Designing a nanobody against a Streptomyces hydroxylacyl-CoA dehydrogenase

The target is a hydroxylacyl-CoA dehydrogenase from Streptomyces, or possibly one domain of it. The site spans strands that mix charged and hydrophobic side chains, along with nearby loops and the N-terminal tail.

Target sequence: MVQAAAVAPVPVPVSTEVYQRLQHFYARQMQSSDDLDVPAWAGSFTEDGVFATNAFPEPITGRAAIAAHCDRAFAAQAAAGIVRRHVMTMLTAEHAAGDGERIHTRSYVMVLETRRGQKPTIYCSTLCEDVLVPVDGGWQVVRREVRRDDL

Starting nanobody, 124 residues: AVQLQASGGGFVQPGGSLRLSCAASGFTFFNYTMGWFRQAPGKEREFVSYINKIDGSTYYEDSVKGRFTISRDNSKNTVYLQMNSLRAEDTATYYCAASRLGLGLSDGEWYDYWGQGTQVTVSS

Here is the predicted structure of the unmutated complex.
């Protein structure tokens, strides 16, 4: 039996201008997490946004659920006196094939963790893969997949 | 261009076996999770199985567990679905698909590329 193969365009890297704007978007987003700013962090996801990670048994689906999770996690972090810094690097970004508006990104995110009076440690090393959509001149995350390398 | 070419379908009696193949080109196969979905006439496309891009872990829809085995050969850019103990309810067009992601991929929304499918018919 012979089947015709489906053909799709090869993904195209974003322009230099879009790449720079994505860097700014991610810098603000990661800083909102480090500042424990739940509204800013959760607001960077779409209403139906998905946060998936190998650190959780199930994805977190929806902006409201992401916000609720972060309320608990950030409160625990603050109570423990921990400062974290998300250091994102090695960003690549491509226009998604077959969807003229979606952008696929891939980056490395390391999280430094510091307690007062102590040297920072590397809390985790992760691969971050996102699907983004344009919203009001910027972007929101439709799906984030974070793979912690220690798990 | 990205292509996924599924083959290996056919007619088989209940209890028989078939092996589906899906040859991929146009992307770095090793970095993609590969999955199989199926669609019977008049029904929604449903998840069958996927094999994870990094660790090769496999996931199956409950009705096919123990009967179907997904595998991949990264040197041939090919994913396979070995189907044993076939039943009339397995009759469908089978589609391979590829995703850049690795988690929770029983939902077809998160697959980036799709093959044209291969027909499997199990005579009752």
């Amino acid at each position: 039996m012979v089947q015709a193969a489906a053909v799709a365009p090869v993904p195209v890297p974003v322009s230099t201008e879009v790449y720079q704007r994505l860097q700014h978007f991610y810098a603000r987003q990661m800083q909102s997490s480090d500042d424990l700013d739940v509204p800013a962090w959760a607001g960077s996801f779409t209403e139906d946004g998905v946060f998936a990670t190998n650190a959780f048994p199930e994805p977190i689906t929806g902006r409201a659920a992401i916000a609720a999770h972060c309320d608990r996690a950030f409160a625990a972090q603050a109570a423990a006196g921990i400062v974290r810094r998300h250091v994102m690097t090695m960003l690549t970004a491509e226009h998604a094939a077959g969807d003229g508006e979606r952008i696929h990104t891939r980056s490395y995110v390391m999280v430094l963790e510091t307690r007062r009076g102590q040297k920072p440690t590397i809390y985790c090393s992760t691969l971050c893969e996102d699907v983004l959509v344009p919203v009001d001149g910027g972007w929101q995350v439709v799906r984030r997949e974070v793979r912690r390398d220690d798990l | 261009a990205v292509q996924l070419q599924a083959s290996g379908g056919g007619f088989v009696q209940p209890g028989g076996s078939l092996r589906l193949s899906c040859a991929a080109s146009g992307f770095t196969f090793f970095n993609y999770t590969m999955g199989w979905f199926r669609q019977a006439p008049g029904k929604e496309r449903e998840f069958v199985s996927y094999i994870n891009k990094i660790d090769g872990s496999t996931y199956y829809e409950d009705s096919v567990k123990g009967r179907f085995t997904i595998s991949r050969d990264n040197s041939k850019n090919t994913v396979y679905l070995q189907m044993n103990s076939l039943r009339a309810e397995d009759t469908a067009t089978y589609y391979c698909a590829a995703s850049r992601l690795g988690l929770g991929l029983s939902d077809g929304e998160w697959y980036d590329y799709w093959g044209q499918g291969t027909q499997v018919t199990v005579s009752s």

Residues are numbered sequentially along each chain, not by an antibody scheme. All structures and binding effects here are predicted by computation, and none is measured. Each mutant is made from, and compared with, the best design so far, called the working design.

1. What does L101R do, putting a positive charge in place of a CDR3 leucine? Predicted binding is reduced, so the starting sequence remains the working design. The binder's Leu101 rests against target Arg143 and Glu145, whereas the mutant cannot be placed reliably on the target. Arginine might seem a partner for the glutamate, but the result suggests that this spot prefers a nonpolar side chain.

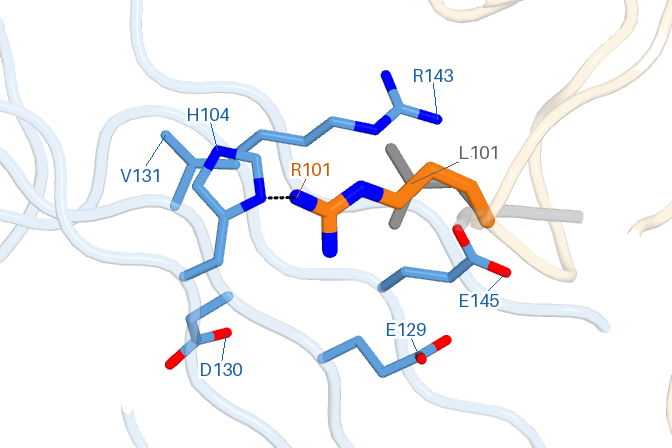
L101R is shown with the old side chain in gray, the new one in orange, and target residues including Glu129, Val131, Arg143 and Glu145 in blue. Here and below, any dashes link polar atoms that lie close in one sampled model; only those that persist from model to model count as bonds in the text.

2. How does an aromatic ring in CDR2 fare, with I54F? This mutant is predicted to bind more tightly and becomes the working design. Ile54 lies against target Arg147, and Phe54 keeps that contact while reaching target Leu127. A broad, flat ring probably covers the leucine and arginine better than a branched chain can. The gain comes even though binder Lys53 now sits near the like charge of target Arg106.

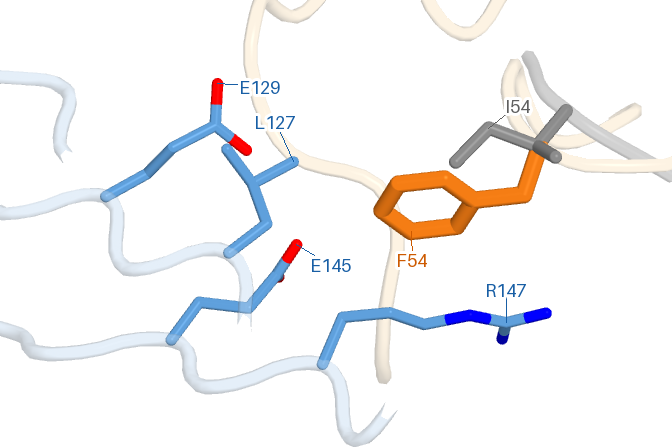
I54F is shown with target Leu127, Glu129, Glu145 and Arg147.

3. What happens when R100Q swaps a CDR3 arginine for a neutral amide? Predicted binding is greatly reduced, and Arg100 stays. The arginine leans on target His104 and hydrogen-bonds to the backbone of target Thr105 and Asp130. The mutant yields no trustworthy model of the complex, so there is no telling which of these interactions is missed most.

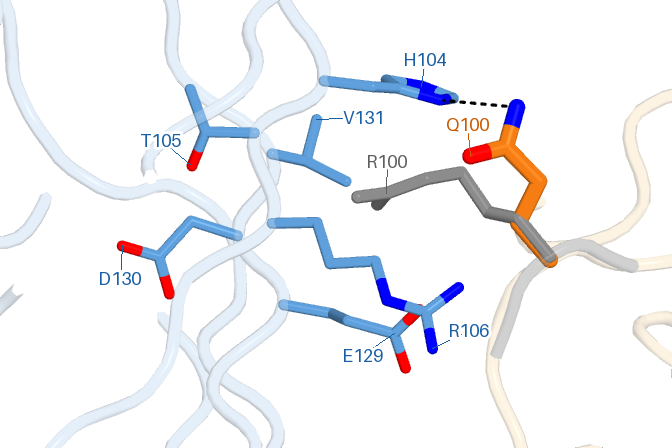
R100Q is shown among target residues including His104, Thr105, Glu129 and Asp130.

4. What is the effect of L101F, a larger hydrophobic residue in CDR3? Predicted binding is improved, and the mutation is carried forward. Like the leucine, Phe101 touches target Arg143 and Glu145, but it also extends to Glu129 and Val131. The ring plausibly covers a patch formed by the valine and the carbon stems of its charged neighbors. Elsewhere, binder Lys53 is no longer close to target Arg106, and binder Glu109 loses its salt bridge to target Arg102.

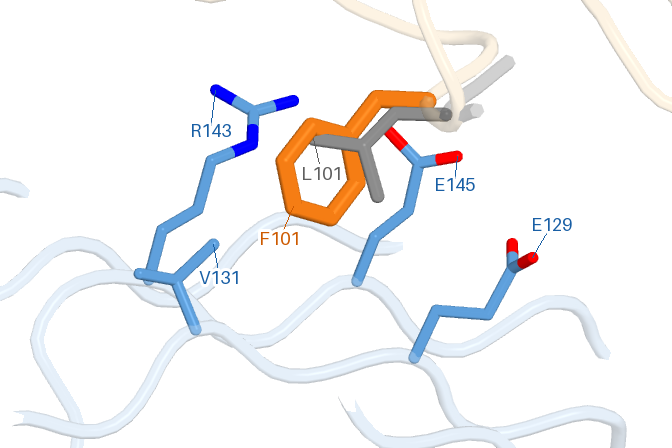
L101F is shown with target Glu129, Val131, Arg143 and Glu145.

5. How does the design respond to N31R in CDR1? Predicted binding is essentially unchanged, so the working design keeps Asn31. The asparagine only grazes target Arg106, while Arg31 lies against it, and binder Phe54 regains a contact with target Leu127 that comes and goes between models. The added contact may be offset by bringing positive charges together.

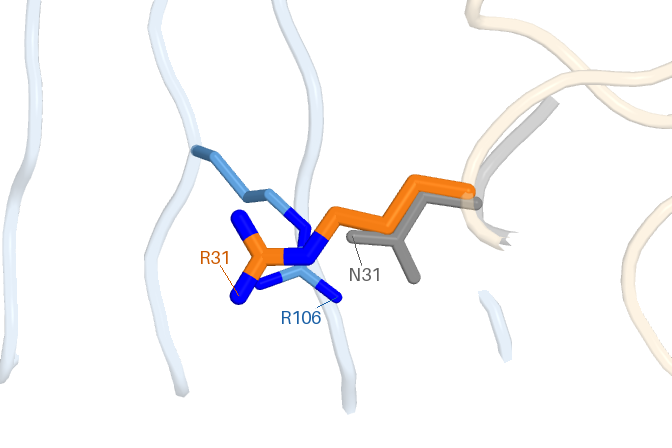
N31R is shown beside target Arg106.

6. What comes of G102A, which adds a methyl group to CDR3? The mutant is predicted to bind more tightly, and Ala102 joins the working design. Glycine and alanine make the same backbone hydrogen bond to target Glu145, so the local contacts do not explain the gain. Elsewhere, binder Phe54 picks up target Leu127 and binder Leu103 leaves target Asn54. Alanine allows fewer backbone shapes than glycine and may steady the loop.

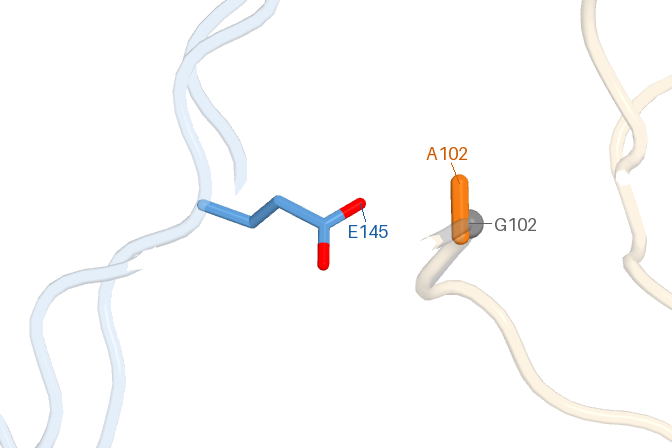
G102A is shown beside target Glu145.

7. Where does Y113R lead, trading a ring for a charge at the end of CDR3? It leads to weaker predicted binding and is set aside. Tyr113 contacts Ala8 in the target's tail, whereas Arg113 meets target Pro11 and the nanobody shifts. Binder Val2 loses its backbone hydrogen bond and packing with target Ala8, and binder Gln3 leaves target Val7. This looser hold on the tail probably outweighs a new hydrogen bond from binder Arg100 to target His104.

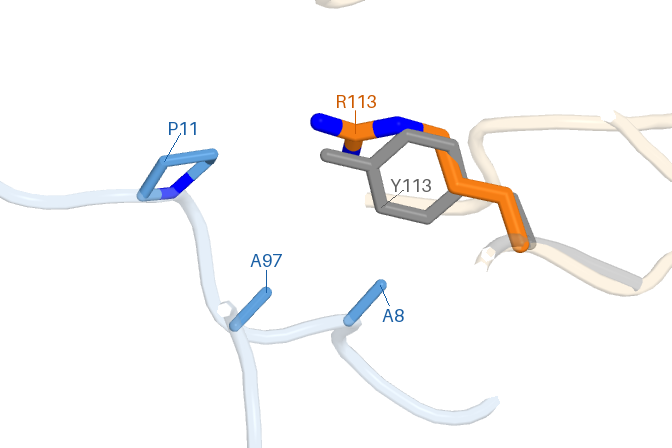
Y113R is shown with target Ala8, Pro11 and Ala97.

8. How does an acidic residue fare in CDR3, with W110E? The mutant is predicted to bind much more weakly, so Trp110 is kept. The tryptophan lies across target Val142 and Arg143, while Glu110 hardly reaches the arginine and forms no salt bridge. A nearby opposite charge appears to be a poor substitute for broad packing.

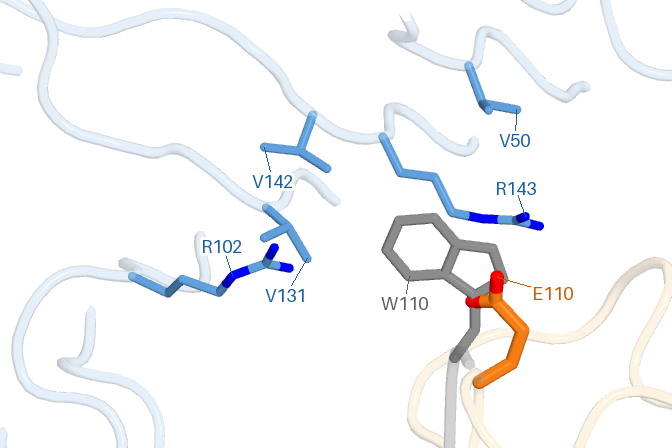
W110E is shown among target residues including Val131, Val142 and Arg143.

9. What about W110N, a small neutral residue at the same position? Predicted binding is reduced, though less than with glutamate, and the working design stands. Asn110 still contacts target Arg143 but gives up Val142. Both replacements lose the valine, which suggests that the tryptophan's size and hydrophobic surface matter.

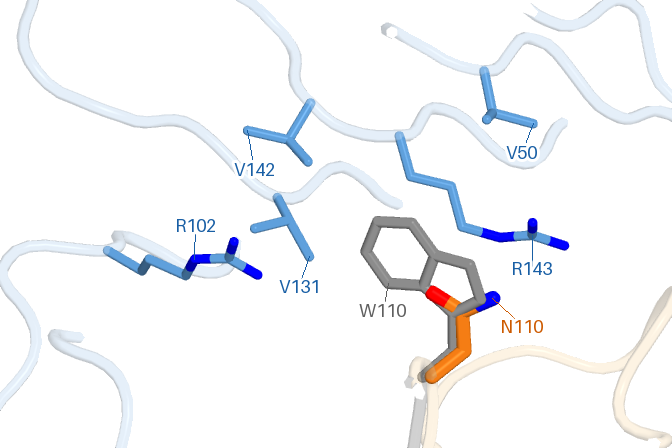
W110N is shown with target Val50, Arg102, Val131, Val142 and Arg143.

10. What does Y113W do, enlarging the ring at the end of CDR3? It leaves predicted binding about the same, and Tyr113 remains. The side chain's contact moves from target Ala8 to Pro11, as it does with arginine, but the binder's N-terminus keeps its hold on the tail. Either aromatic residue seems able to support that arrangement.

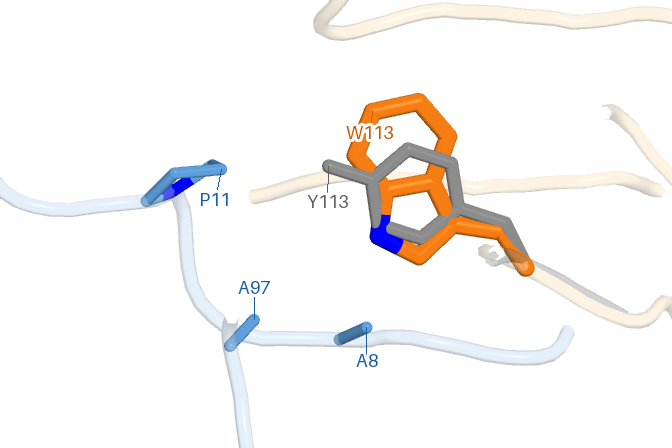
Y113W is shown with target Ala8, Pro11 and Ala97.

11. What follows when F54Q makes this CDR2 position polar? Predicted binding is sharply reduced, and the mutation is dropped. Phe54 covers target Leu127 and Arg147, whereas Gln54 merely brushes the arginine. Binder Lys53 also comes near the like charge of that arginine. New contacts from binder Leu103 to target Asn54 and from binder Gln116 to target Ala4 apparently cannot replace the ring's packing.

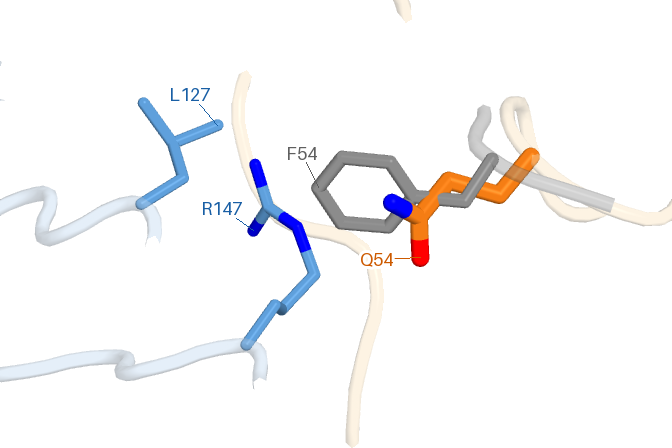
F54Q is shown with target Leu127 and Arg147.

12. How does R100M fare, with a long but uncharged side chain in CDR3? Predicted binding is about unchanged, so Arg100 stays. Met100 lacks the hydrogen bonds to the backbone of target Thr105 and Asp130, yet it still lies against His104 and adds Glu129. The positive charge thus seems dispensable if a long side chain supplies enough nonpolar contact, which the polar glutamine may fail to do.

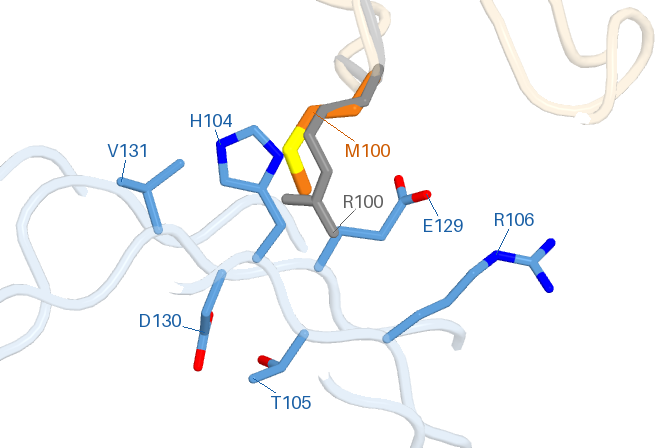
R100M is shown among target residues including His104, Thr105, Glu129 and Asp130.

13. What is the effect of F101Y, which adds a hydroxyl to this CDR3 ring? The mutant is predicted to bind far more weakly, and Phe101 is retained. Tyr101 touches the same target residues, Glu129, Val131, Arg143 and Glu145, so its own contacts do not explain the loss. Binder Arg100, however, trades its bonds to the backbone of target Thr105 and Asp130 for a hydrogen bond to His104, and binder Val2 loses packing with target Ala8. The hydroxyl may be hard to accommodate without disturbing its neighbors.

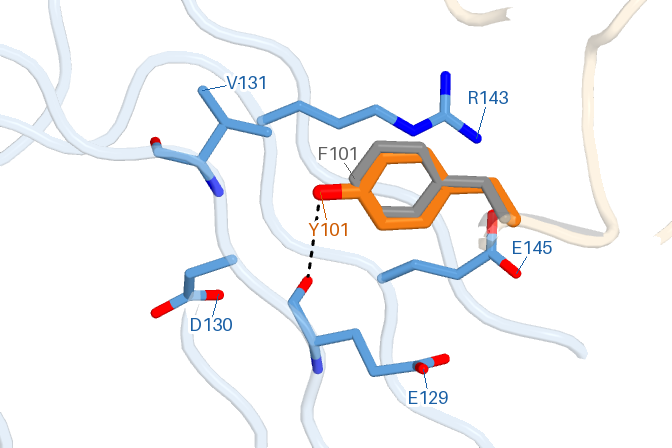
F101Y is shown with target Glu129, Asp130, Val131, Arg143 and Glu145.

14. What happens when A102H puts a polar ring in CDR3? Predicted binding is reduced, so the alanine stays. His102 keeps the backbone hydrogen bond to target Glu145 and adds packing and hydrogen bonds with both Glu145 and Arg147. The contacts alone would suggest a gain. Perhaps crowding, or the cost of stripping water from polar groups, exceeds what the new bonds return.

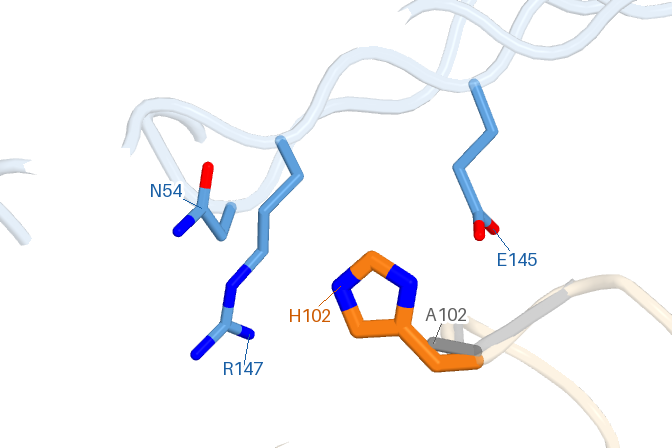
A102H is shown with target Asn54, Glu145 and Arg147.

15. How does the design respond to R100S, a short polar residue in CDR3? It is predicted to bind more weakly, and Arg100 is kept. Ser100 scarcely reaches target His104 and Glu129 and makes none of the arginine's bonds to the target backbone. It seems to offer neither arginine's hydrogen bonding nor methionine's packing. Length cannot be the whole story, since the longer glutamine fares worse still.

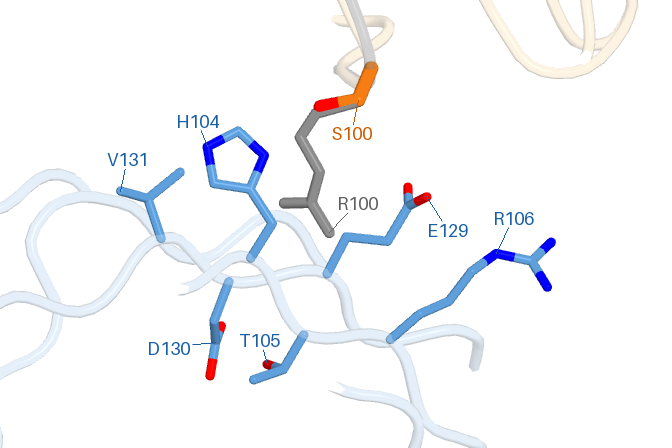
R100S is shown among target residues including His104, Thr105, Glu129 and Asp130.

16. What comes of F101R, now that Phe54 and Ala102 are in the binder? Predicted binding is greatly reduced, and the working design stands. Phe101 spans target Glu129, Val131, Arg143 and Glu145, while the arginine mutant again has no dependable placement. Together with the leucine and tyrosine results, this points to a preference for a wholly nonpolar side chain.

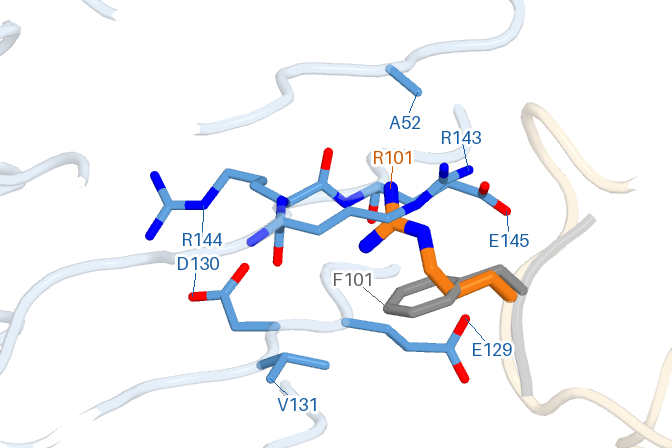
F101R is laid onto the earlier design's pose, with target residues including Glu129, Val131, Arg143 and Glu145.

17. What does A102Q do, offering a flexible amide in CDR3? The mutant is predicted to bind more weakly and is not carried forward. Gln102 preserves the backbone hydrogen bond to target Glu145 and adds a hydrogen bond to target Arg147. As with histidine, extra polar contact brings no benefit, so the position probably suits a small residue.

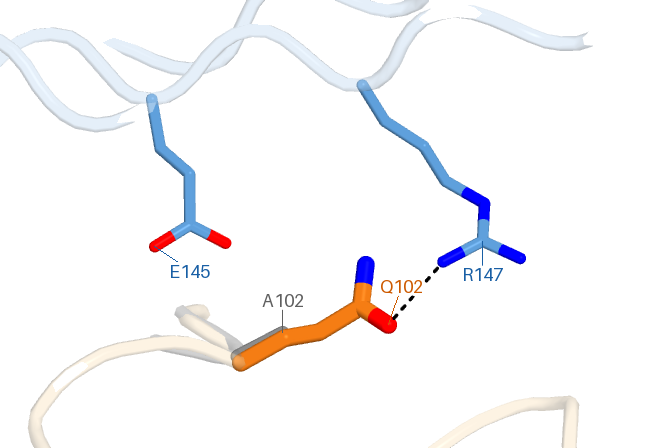
A102Q is shown with target Glu145 and Arg147.

18. How does N31R fare in CDR1 when the binder carries Ala102? Predicted binding is improved, and this mutant becomes the working design. As before, a glancing contact with target Arg106 becomes real packing between like charges. Arginines can stack their flat ends despite repulsion, which may help here. Still, the contacts do not explain why the same mutation is neutral with Gly102, so the benefit may depend on context.

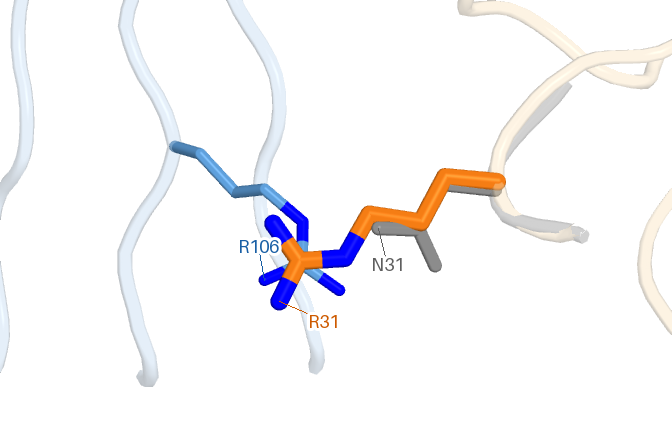
N31R is shown beside target Arg106.

The best design overall carries N31R/I54F/L101F/G102A. It is predicted to bind far more tightly than the start, and its interface is modelled with confidence.

Final sequence: AVQLQASGGGFVQPGGSLRLSCAASGFTFFRYTMGWFRQAPGKEREFVSYINKFDGSTYYEDSVKGRFTISRDNSKNTVYLQMNSLRAEDTATYYCAASRFALGLSDGEWYDYWGQGTQVTVSS

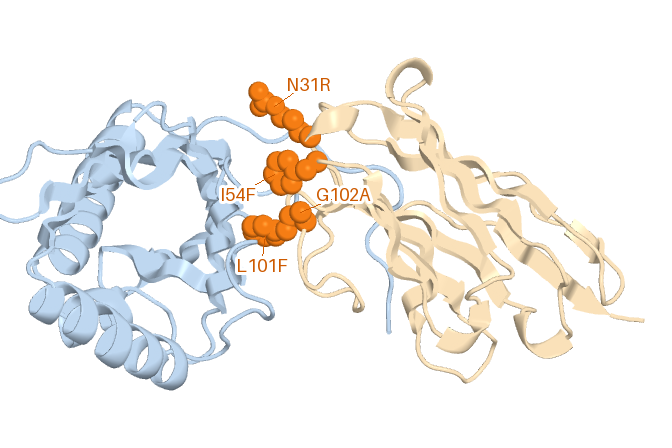
The whole final complex is shown with the target in pale blue, the binder in pale orange, and the side chains that differ from the start as orange spheres.

The predictions favor a binder that lays aromatic side chains across this target's charged strands. Binder Phe101 covers the patch around target Val131, Phe54 spans target Leu127 and Arg147, and Trp110 covers target Val142 and Arg143. Binder position 100 does best with a long side chain that reaches target His104, either arginine or methionine. Position 102 favors alanine, position 113 accepts tyrosine or tryptophan beside the target's tail, and arginine at 31 helps in one background only.

Other modelled contacts come from positions that are never varied. Binder Lys53 forms a salt bridge with target Glu129, the backbone of binder Leu103 bonds to target Arg143 and Glu145, and binder Val2 pairs with the backbone of target Ala8.

The predictions disfavor the polar or charged replacements tried at binder positions 54, 101 and 110, even tyrosine at 101. They also count against glutamine or serine at 100, larger polar residues at 102, and arginine at 113. On this surface, they reward well-fitted packing more consistently than added charges or hydrogen bonds.